Engineer: The target is an SRPBCC domain-containing protein from Alphaproteobacteria: MTDIRKIENPFFVKVERDFDASVETVFDAWLDGKNVGNWLFATPDGIMKEVDVDPREGGRFIIGEQRGEEYARHVGRYHLIDKPKKIIFSYYYETGDEDELESNVVIEFKATEQGCSIILTHEMDDVYAEYEESAINGWTMIFDGLDAIL

The starting nanobody, numbered sequentially like the target, is: QVQLVESGGGLVQAGDSLRLSCAASGRLSGPVIVGWFRQALGKEREFVAVIRWSGGSTYYTDSVKGRFTISRDNAKNTVYLQMNSLKPEDTAVYYCARWIDVRDGLFRDAEDKIYWGQGTQVTVSS

This is the structural model for those sequences.
């Protein structure tokens, strides 16, 4: 596991979702550079332009989507890849002149009777606390996209 | 939960300088934008200046460029508006505002959340 940047004033969002696919299948979808851009950080009206994934501990990813006139670029790094149990990555959102603060994502996978359960914990700067509902909705939409490709 | 308190307003003569302060109760951080707006009697509230907390990028409305300077003091959690060469047309209630420029697709359904101060009166006499 590589070093995770400490957030001095953390705020946490936790989202849980069940899938009808095996733990291995769901886990691998997060690291699959061929398909990850079809769901992760994808928006309904966006056009995914940049999907560059180095799926190893210390590896970088770039997921960039054209959203009308704005280019939404997510730049991240994997800190832990413990197949099939856990992934930790960090990322920041790169726009125009200024970047958002880097945040940390912890994904835990458990086998269930019908497939797999994910618990995702997103650690952000507490200035984002007022957007808790939007963050939950955003991850829920991303998980809907994941479900659609499984 | 974020509270903003403006201070530093008053009555001054044309050509004078004045510095407004906006103290925030909540922590200010990278994606936070703090701005000054003003509202003259009988007119709509208008944009004056903004500063992004990270990097310090600034933007001004045309009528104040070269006369007003927005700045920040991280230690005091405070934003300033230095107003030089004041004109009677600058007479208004000045409001501090704070918001986050949320562009990450994760927040695609977010509504703008703008927190306003109570305002401070600036009156510039001829």

Analyst: All structures and effects on binding here are computed predictions, not measurements.

Engineer: Binder Arg108, in CDR3, hydrogen-bonds to the backbone of target Ala42 and rests against Thr43 and Met141. Does p.Arg108Ser bring about stronger predicted binding than the starting design has?

Analyst: No; predicted binding is about equal, and the starting design remains the incumbent. Serine loses the hydrogen bond and only grazes target Thr43 and Met141, which suggests that the arginine's contacts contribute little overall.

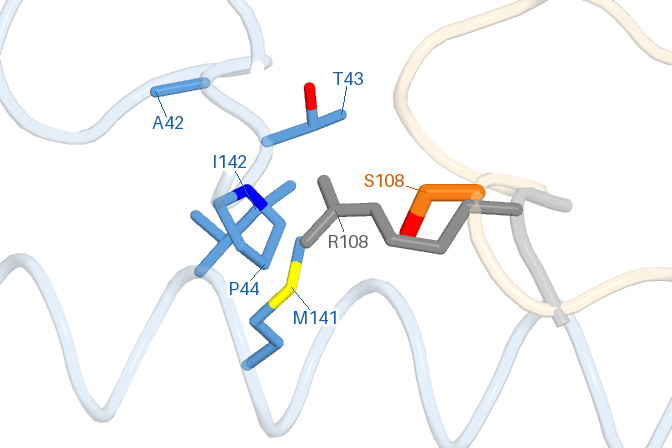
The p.Arg108Ser site, with the old side chain gray, the new one orange, and target residues including Ala42, Thr43 and Met141 blue. Only one of the repeated predictions is pictured each time, with dashes for its possible hydrogen bonds; the text goes by what most predictions agree on, which may be fewer bonds.

Engineer: In CDR3, Ile100 lies against target Val127 and Tyr131, while binder Asp104 hydrogen-bonds to target Tyr91 and contacts Tyr93. Is the interaction likely to be reinforced by p.Ile100Lys with p.Asp104Asn?

Analyst: No, it is predicted to be undermined, so neither is kept. Lys100 retains only target Tyr131. Asn104 still meets target Tyr93 but bonds to Glu100 instead of Tyr91, and binder Pro31 loses target Leu101. Placing a charge against a hydrophobic patch may be costly, though this variant does not separate the two substitutions.

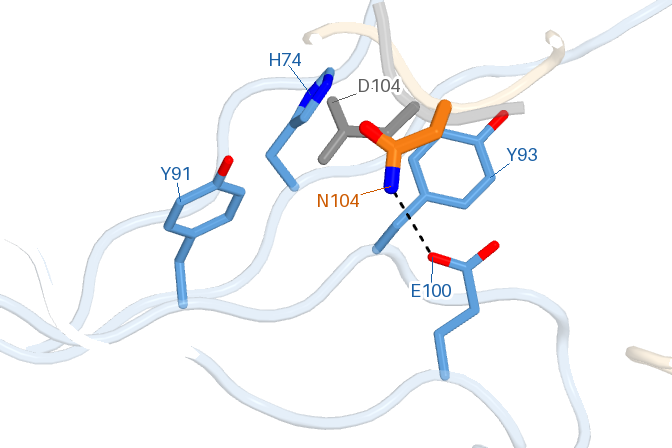
The p.Asp104Asn site with target His74, Tyr91, Tyr93 and Glu100.

Engineer: CDR2 Ser57 hydrogen-bonds to target Glu98. CDR3 Arg103 contacts target Glu70, Tyr93 and Thr95, with a backbone hydrogen bond to Tyr93. Does p.Ser57Arg with p.Arg103Lys help or hurt?

Analyst: Neither, by prediction, and the incumbent stays. Arg57 finds no lasting partner, while Lys103 keeps everything except target Thr95. Both lost contacts look dispensable, unless the substitutions offset each other.

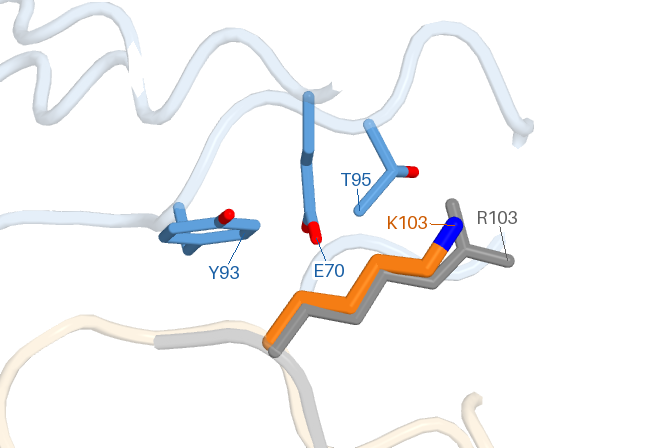
The p.Arg103Lys site with target Glu70, Tyr93 and Thr95.

Engineer: Judge the p.Asp104Glu variant, which lengthens the CDR3 acid that meets target Tyr91 and Tyr93: does binding drop?

Analyst: No, modelled binding holds steady, and aspartate stays. Glutamate preserves the hydrogen bond to target Tyr91 and leans on both tyrosines. The site seems to have room for an extra methylene without rewarding it.

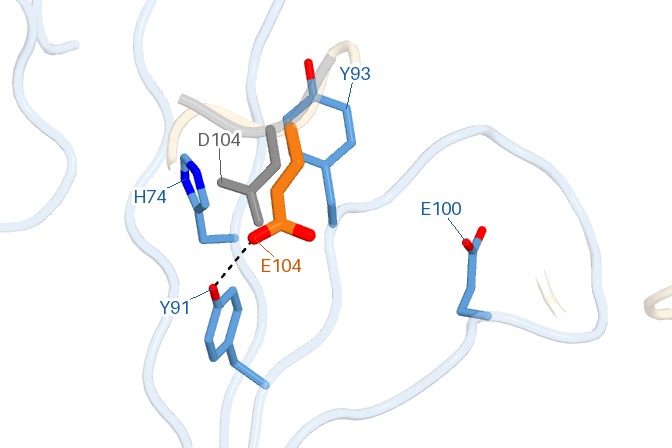
The p.Asp104Glu site with target His74, Tyr91, Tyr93 and Glu100.

Engineer: CDR2 Ser54 only brushes target Glu98, and binder Asp104 has its tyrosine contacts. Quick sanity check on p.Ser54Met with p.Asp104Arg: gain, loss, or wash?

Analyst: A predicted wash, so neither carries forward. Met54 skims target Glu98, Asp99 and Leu101. Arg104 gives up the bond to target Tyr91 and makes faint contact with Arg67, Glu70 and Tyr93, while binder Arg103 loses its backbone bond to that Tyr93. Since even charge reversal is tolerated in this pair, an acid at binder position 104 appears unnecessary.

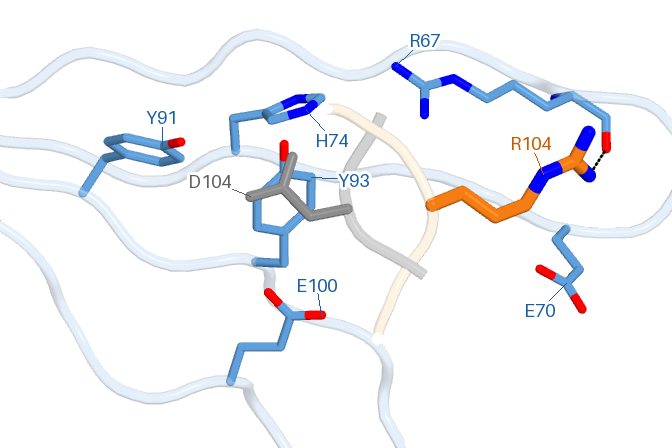
The p.Asp104Arg site with target residues including Arg67, Glu70, Tyr91 and Tyr93.

Engineer: Back to binder Arg103, beside target Glu70, Tyr93 and Thr95. Does p.Arg103His give stronger binding than the incumbent's?

Analyst: No; computed binding roughly matches it, and arginine stays. Histidine contacts target Glu70 and Tyr93, keeps the backbone bond to Tyr93, adds another to Arg67, and hydrogen-bonds to Glu70, but loses Thr95. New polar bonds may merely repay the cost of displacing water.

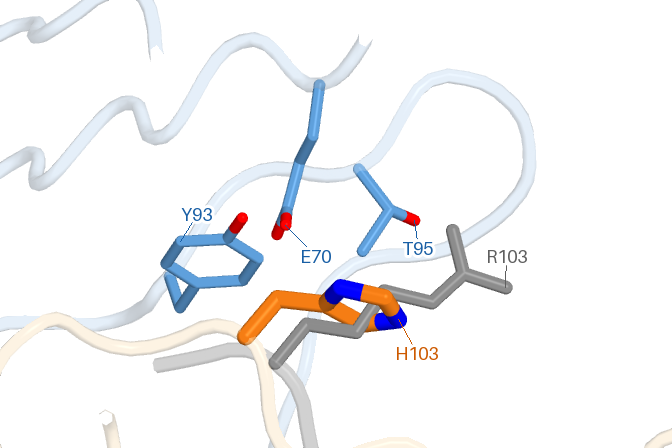
The p.Arg103His site with target Glu70, Tyr93 and Thr95.

Engineer: CDR3 Phe107 nestles among target Tyr128, Tyr131, Ser134 and Ala135. Is p.Phe107Ala likely to reinforce the interaction?

Analyst: No, the prediction has it undermined, so phenylalanine stays. Alanine is left with a slight touch on target Ser134. Binder Asp104 and Leu106 lose their packing against target Tyr93 and Ala135 respectively, and binder Arg108 comes near the like-charged target Arg67. The ring probably both fills a hydrophobic hollow and holds the surrounding loop in place.

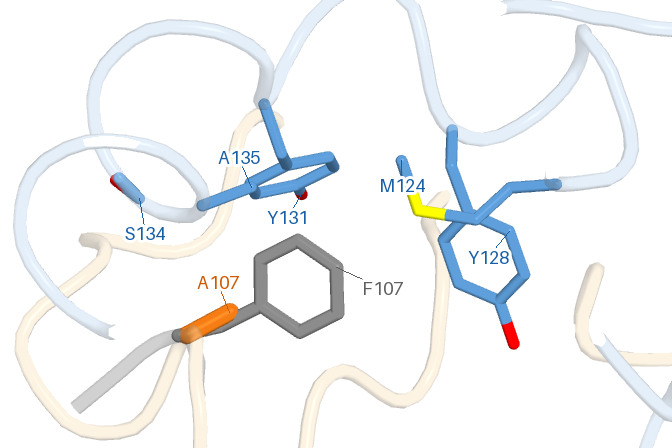
The p.Phe107Ala site with target Met124, Tyr128, Tyr131, Ser134 and Ala135.

Engineer: With p.Asp104Ser, the CDR3 residue bonded to target Tyr91 and touching Tyr93 becomes small and neutral. Does that help or hurt?

Analyst: Neither is expected, and the incumbent stands. Serine still contacts target Tyr93 but drops the Tyr91 bond, which therefore seems optional. Tolerance of serine, glutamate and arginine here points suspicion at p.Ile100Lys in the earlier pair, without proving it responsible.

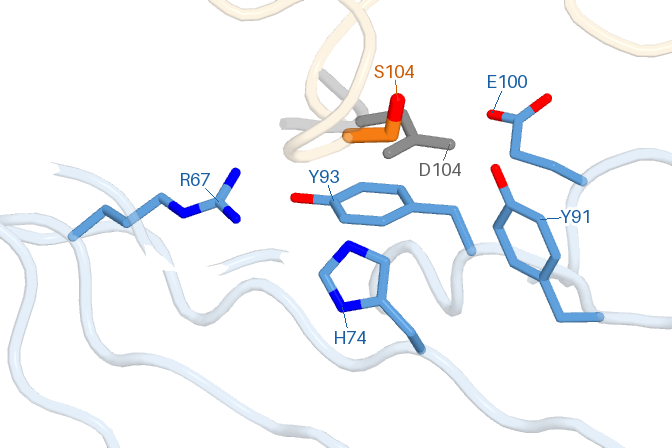
The p.Asp104Ser site with target residues including His74, Tyr91 and Tyr93.

Engineer: Judge p.Ser54Arg, at the CDR2 serine that just reaches target Glu98: does binding drop?

Analyst: No, predicted binding holds level, and serine stays. Arginine hydrogen-bonds to the backbone of target Glu100 but also approaches target Arg5. The new bond and the charge repulsion may cancel.

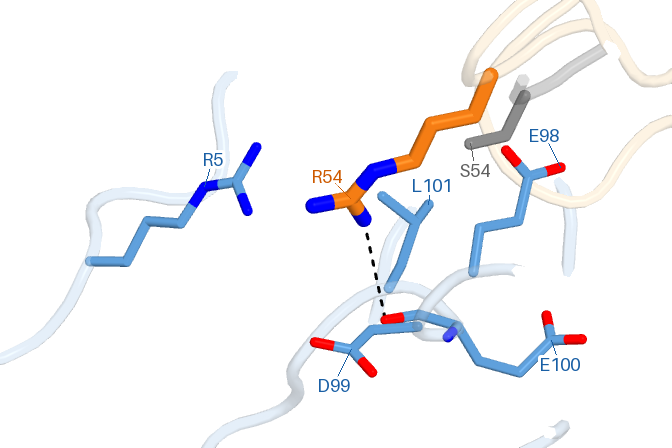
The p.Ser54Arg site with target Arg5, Glu98, Asp99, Glu100 and Leu101.

Engineer: CDR1 Ser29 makes glancing contact with target Leu101, Asp125 and Val127. Quick check on p.Ser29Val: gain, loss, or wash?

Analyst: A predicted gain, and this variant becomes the incumbent. The new valine settles against target Val127. A small, branched hydrocarbon probably suits that nonpolar surface better than a hydroxyl does.

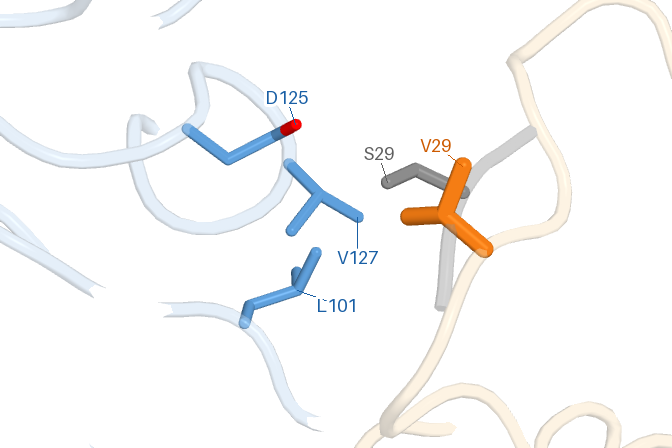
The p.Ser29Val site with target Leu101, Asp125 and Val127.

Engineer: CDR1 Gly30 grazes target Asp99 and Leu101, and binder Ile100 now lies against target Val127, Tyr128 and Tyr131. Do p.Gly30Tyr and p.Ile100Trp together bring about stronger binding?

Analyst: No, predicted binding weakens greatly, and both are discarded. The nanobody shifts on the target. Tyr30 meets target Tyr93 and Thr95, and Trp100 retains only target Tyr131. Binder Trp53 gains target Glu98, but binder Arg27 loses target Asn9 and its salt bridges to Asp125 and Asp126. The added bulk probably cannot fit the original arrangement, though neither substitution can be blamed alone.

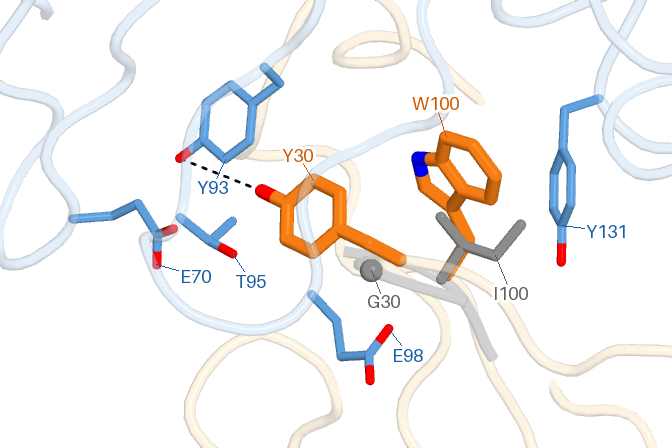
The p.Gly30Tyr and p.Ile100Trp sites, with the old binder overlaid on the new pose, and target residues including Tyr93, Thr95 and Tyr131.

Engineer: CDR1 Val32 has only marginal contact with target Val127. Is the interaction likely to be reinforced by p.Val32Gly?

Analyst: No, it is modelled as undermined, so valine stays. Glycine makes no persistent contact, and neighbouring Pro31 loses target Tyr128. Valine may support the loop's shape in a way that flexible glycine cannot.

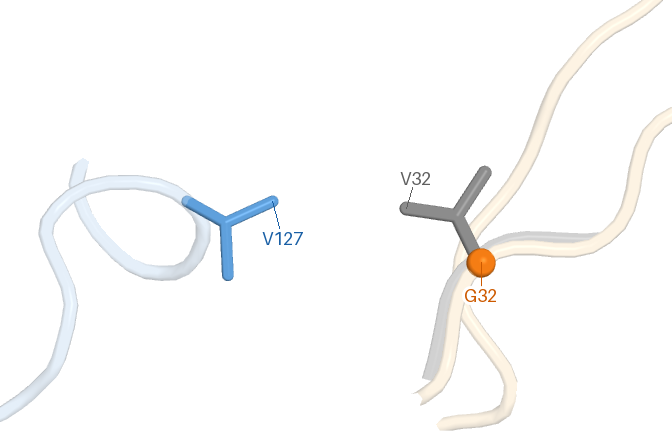
The p.Val32Gly site with target Val127.

Engineer: CDR3 Gly105 hydrogen-bonds through its backbone to target His74. Does p.Gly105Ser help or hurt?

Analyst: It helps predicted binding and joins Val29 in the incumbent. Serine keeps that bond, rests against target Phe41, and hydrogen-bonds to the Phe41 backbone and to target Arg67, although binder Arg103 loses its packing against target Glu70. The small hydroxyl side chain seems to reach polar partners that glycine leaves unused.

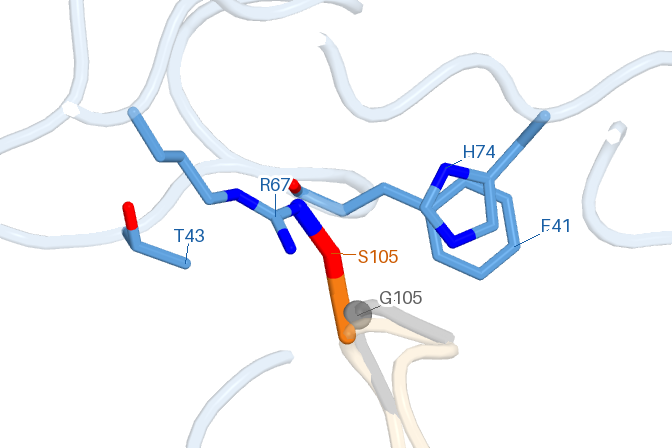
The p.Gly105Ser site with target Phe41, Thr43, Arg67 and His74.

Engineer: CDR1 Ile33 has no consistent target contact, and CDR3 Asp112 only skims target Tyr131. Judge p.Ile33Tyr with p.Asp112Met: does binding drop?

Analyst: No, computed binding climbs, and both enter the incumbent. Their own contacts do not explain it: Tyr33 still has no regular partner, and Met112 only skims the same tyrosine. Binder Lys113 gains a backbone hydrogen bond to target Tyr131, while binder Asp109 loses its hold on target Ser134 and Asn137. CDR3 may settle differently, through either substitution or both.

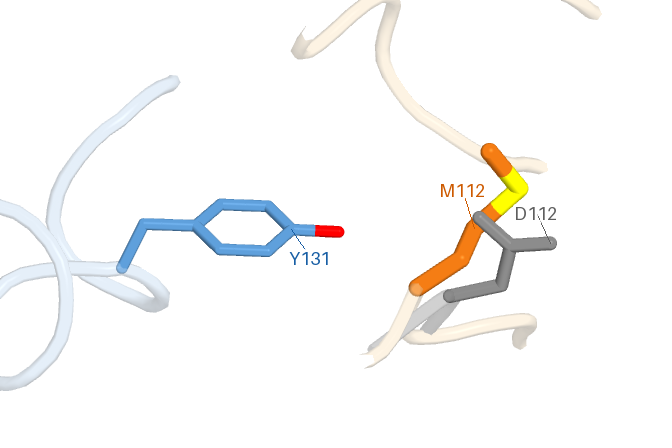
The p.Asp112Met site with target Tyr131.

Engineer: CDR3 Asp109 now just brushes target Met141. Is p.Asp109Tyr a gain, a loss, or a wash?

Analyst: A wash in the prediction, so aspartate stays. Tyrosine lies against target Pro44 and Met141 and hydrogen-bonds to Asp45. As with binder position 108, contacts on this patch appear to count for little.

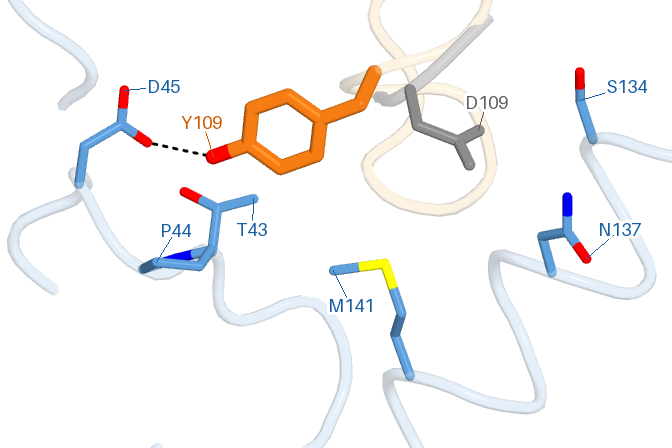
The p.Asp109Tyr site with target residues including Pro44, Asp45 and Met141.

Engineer: CDR2 Arg52 forms a salt bridge with target Glu98. Does p.Arg52Thr bring about stronger binding than the incumbent's?

Analyst: No, predicted binding weakens, and arginine stays. Threonine still touches target Glu98 and hydrogen-bonds to it, but the salt bridge is gone. A short, neutral side chain apparently cannot replace the charge pairing.

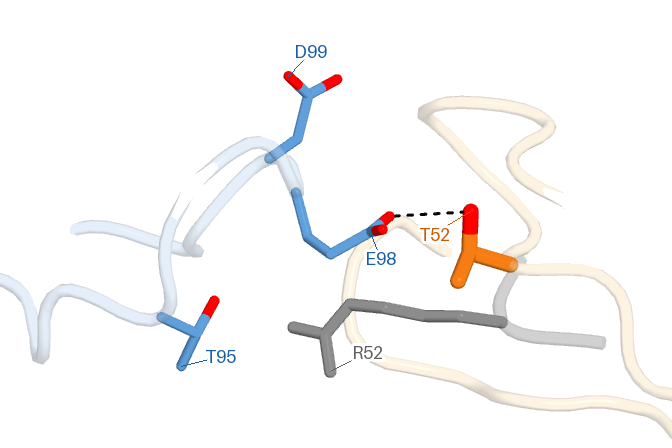
The p.Arg52Thr site with target Thr95, Glu98 and Asp99.

Engineer: Which design is best overall?

Analyst: The one carrying p.Ser29Val, p.Ile33Tyr, p.Gly105Ser and p.Asp112Met. Its predicted binding is far better than the starting design's, and its interface is modelled with confidence. Its sequence is: QVQLVESGGGLVQAGDSLRLSCAASGRLVGPVYVGWFRQALGKEREFVAVIRWSGGSTYYTDSVKGRFTISRDNAKNTVYLQMNSLKPEDTAVYYCARWIDVRDSLFRDAEMKIYWGQGTQVTVSS

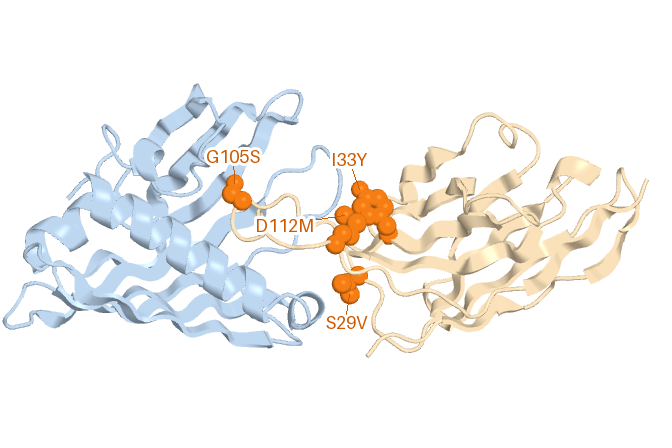
The whole final complex, with the target pale blue, the binder pale orange, and side chains that differ from the start as orange spheres.

Engineer: What does this target want from a binder?

Analyst: The predictions favor well-fitted hydrophobic side chains on the target surface running from Val127 through Tyr128 and Tyr131 to Ala135. On the binder, that means an aromatic ring at 107, a small nonpolar residue at 29, and probably isoleucine at 100, whose replacements appear only in pairs. They also favor a positive charge at binder position 52, facing target Glu98, and a small hydrogen-bonding side chain at binder position 105, beside target Phe41 and Arg67. Binder Val32 and the Tyr33 and Met112 pair seem to help indirectly.

The final model also has salt bridges from binder Arg27 to target Asp125 and Asp126 and from binder Arg98 to target Glu130, with binder Leu106 against target Trp139, though no variant substitutes these residues. Binder positions 54, 57, 103, 104, 108 and 109 accept changes without predicted benefit, even when contacts are added.

The predictions argue against cutting back binder Phe107, Val32 or Arg52, against putting large aromatics at both 30 and 100, and, less certainly, against a charge at 100.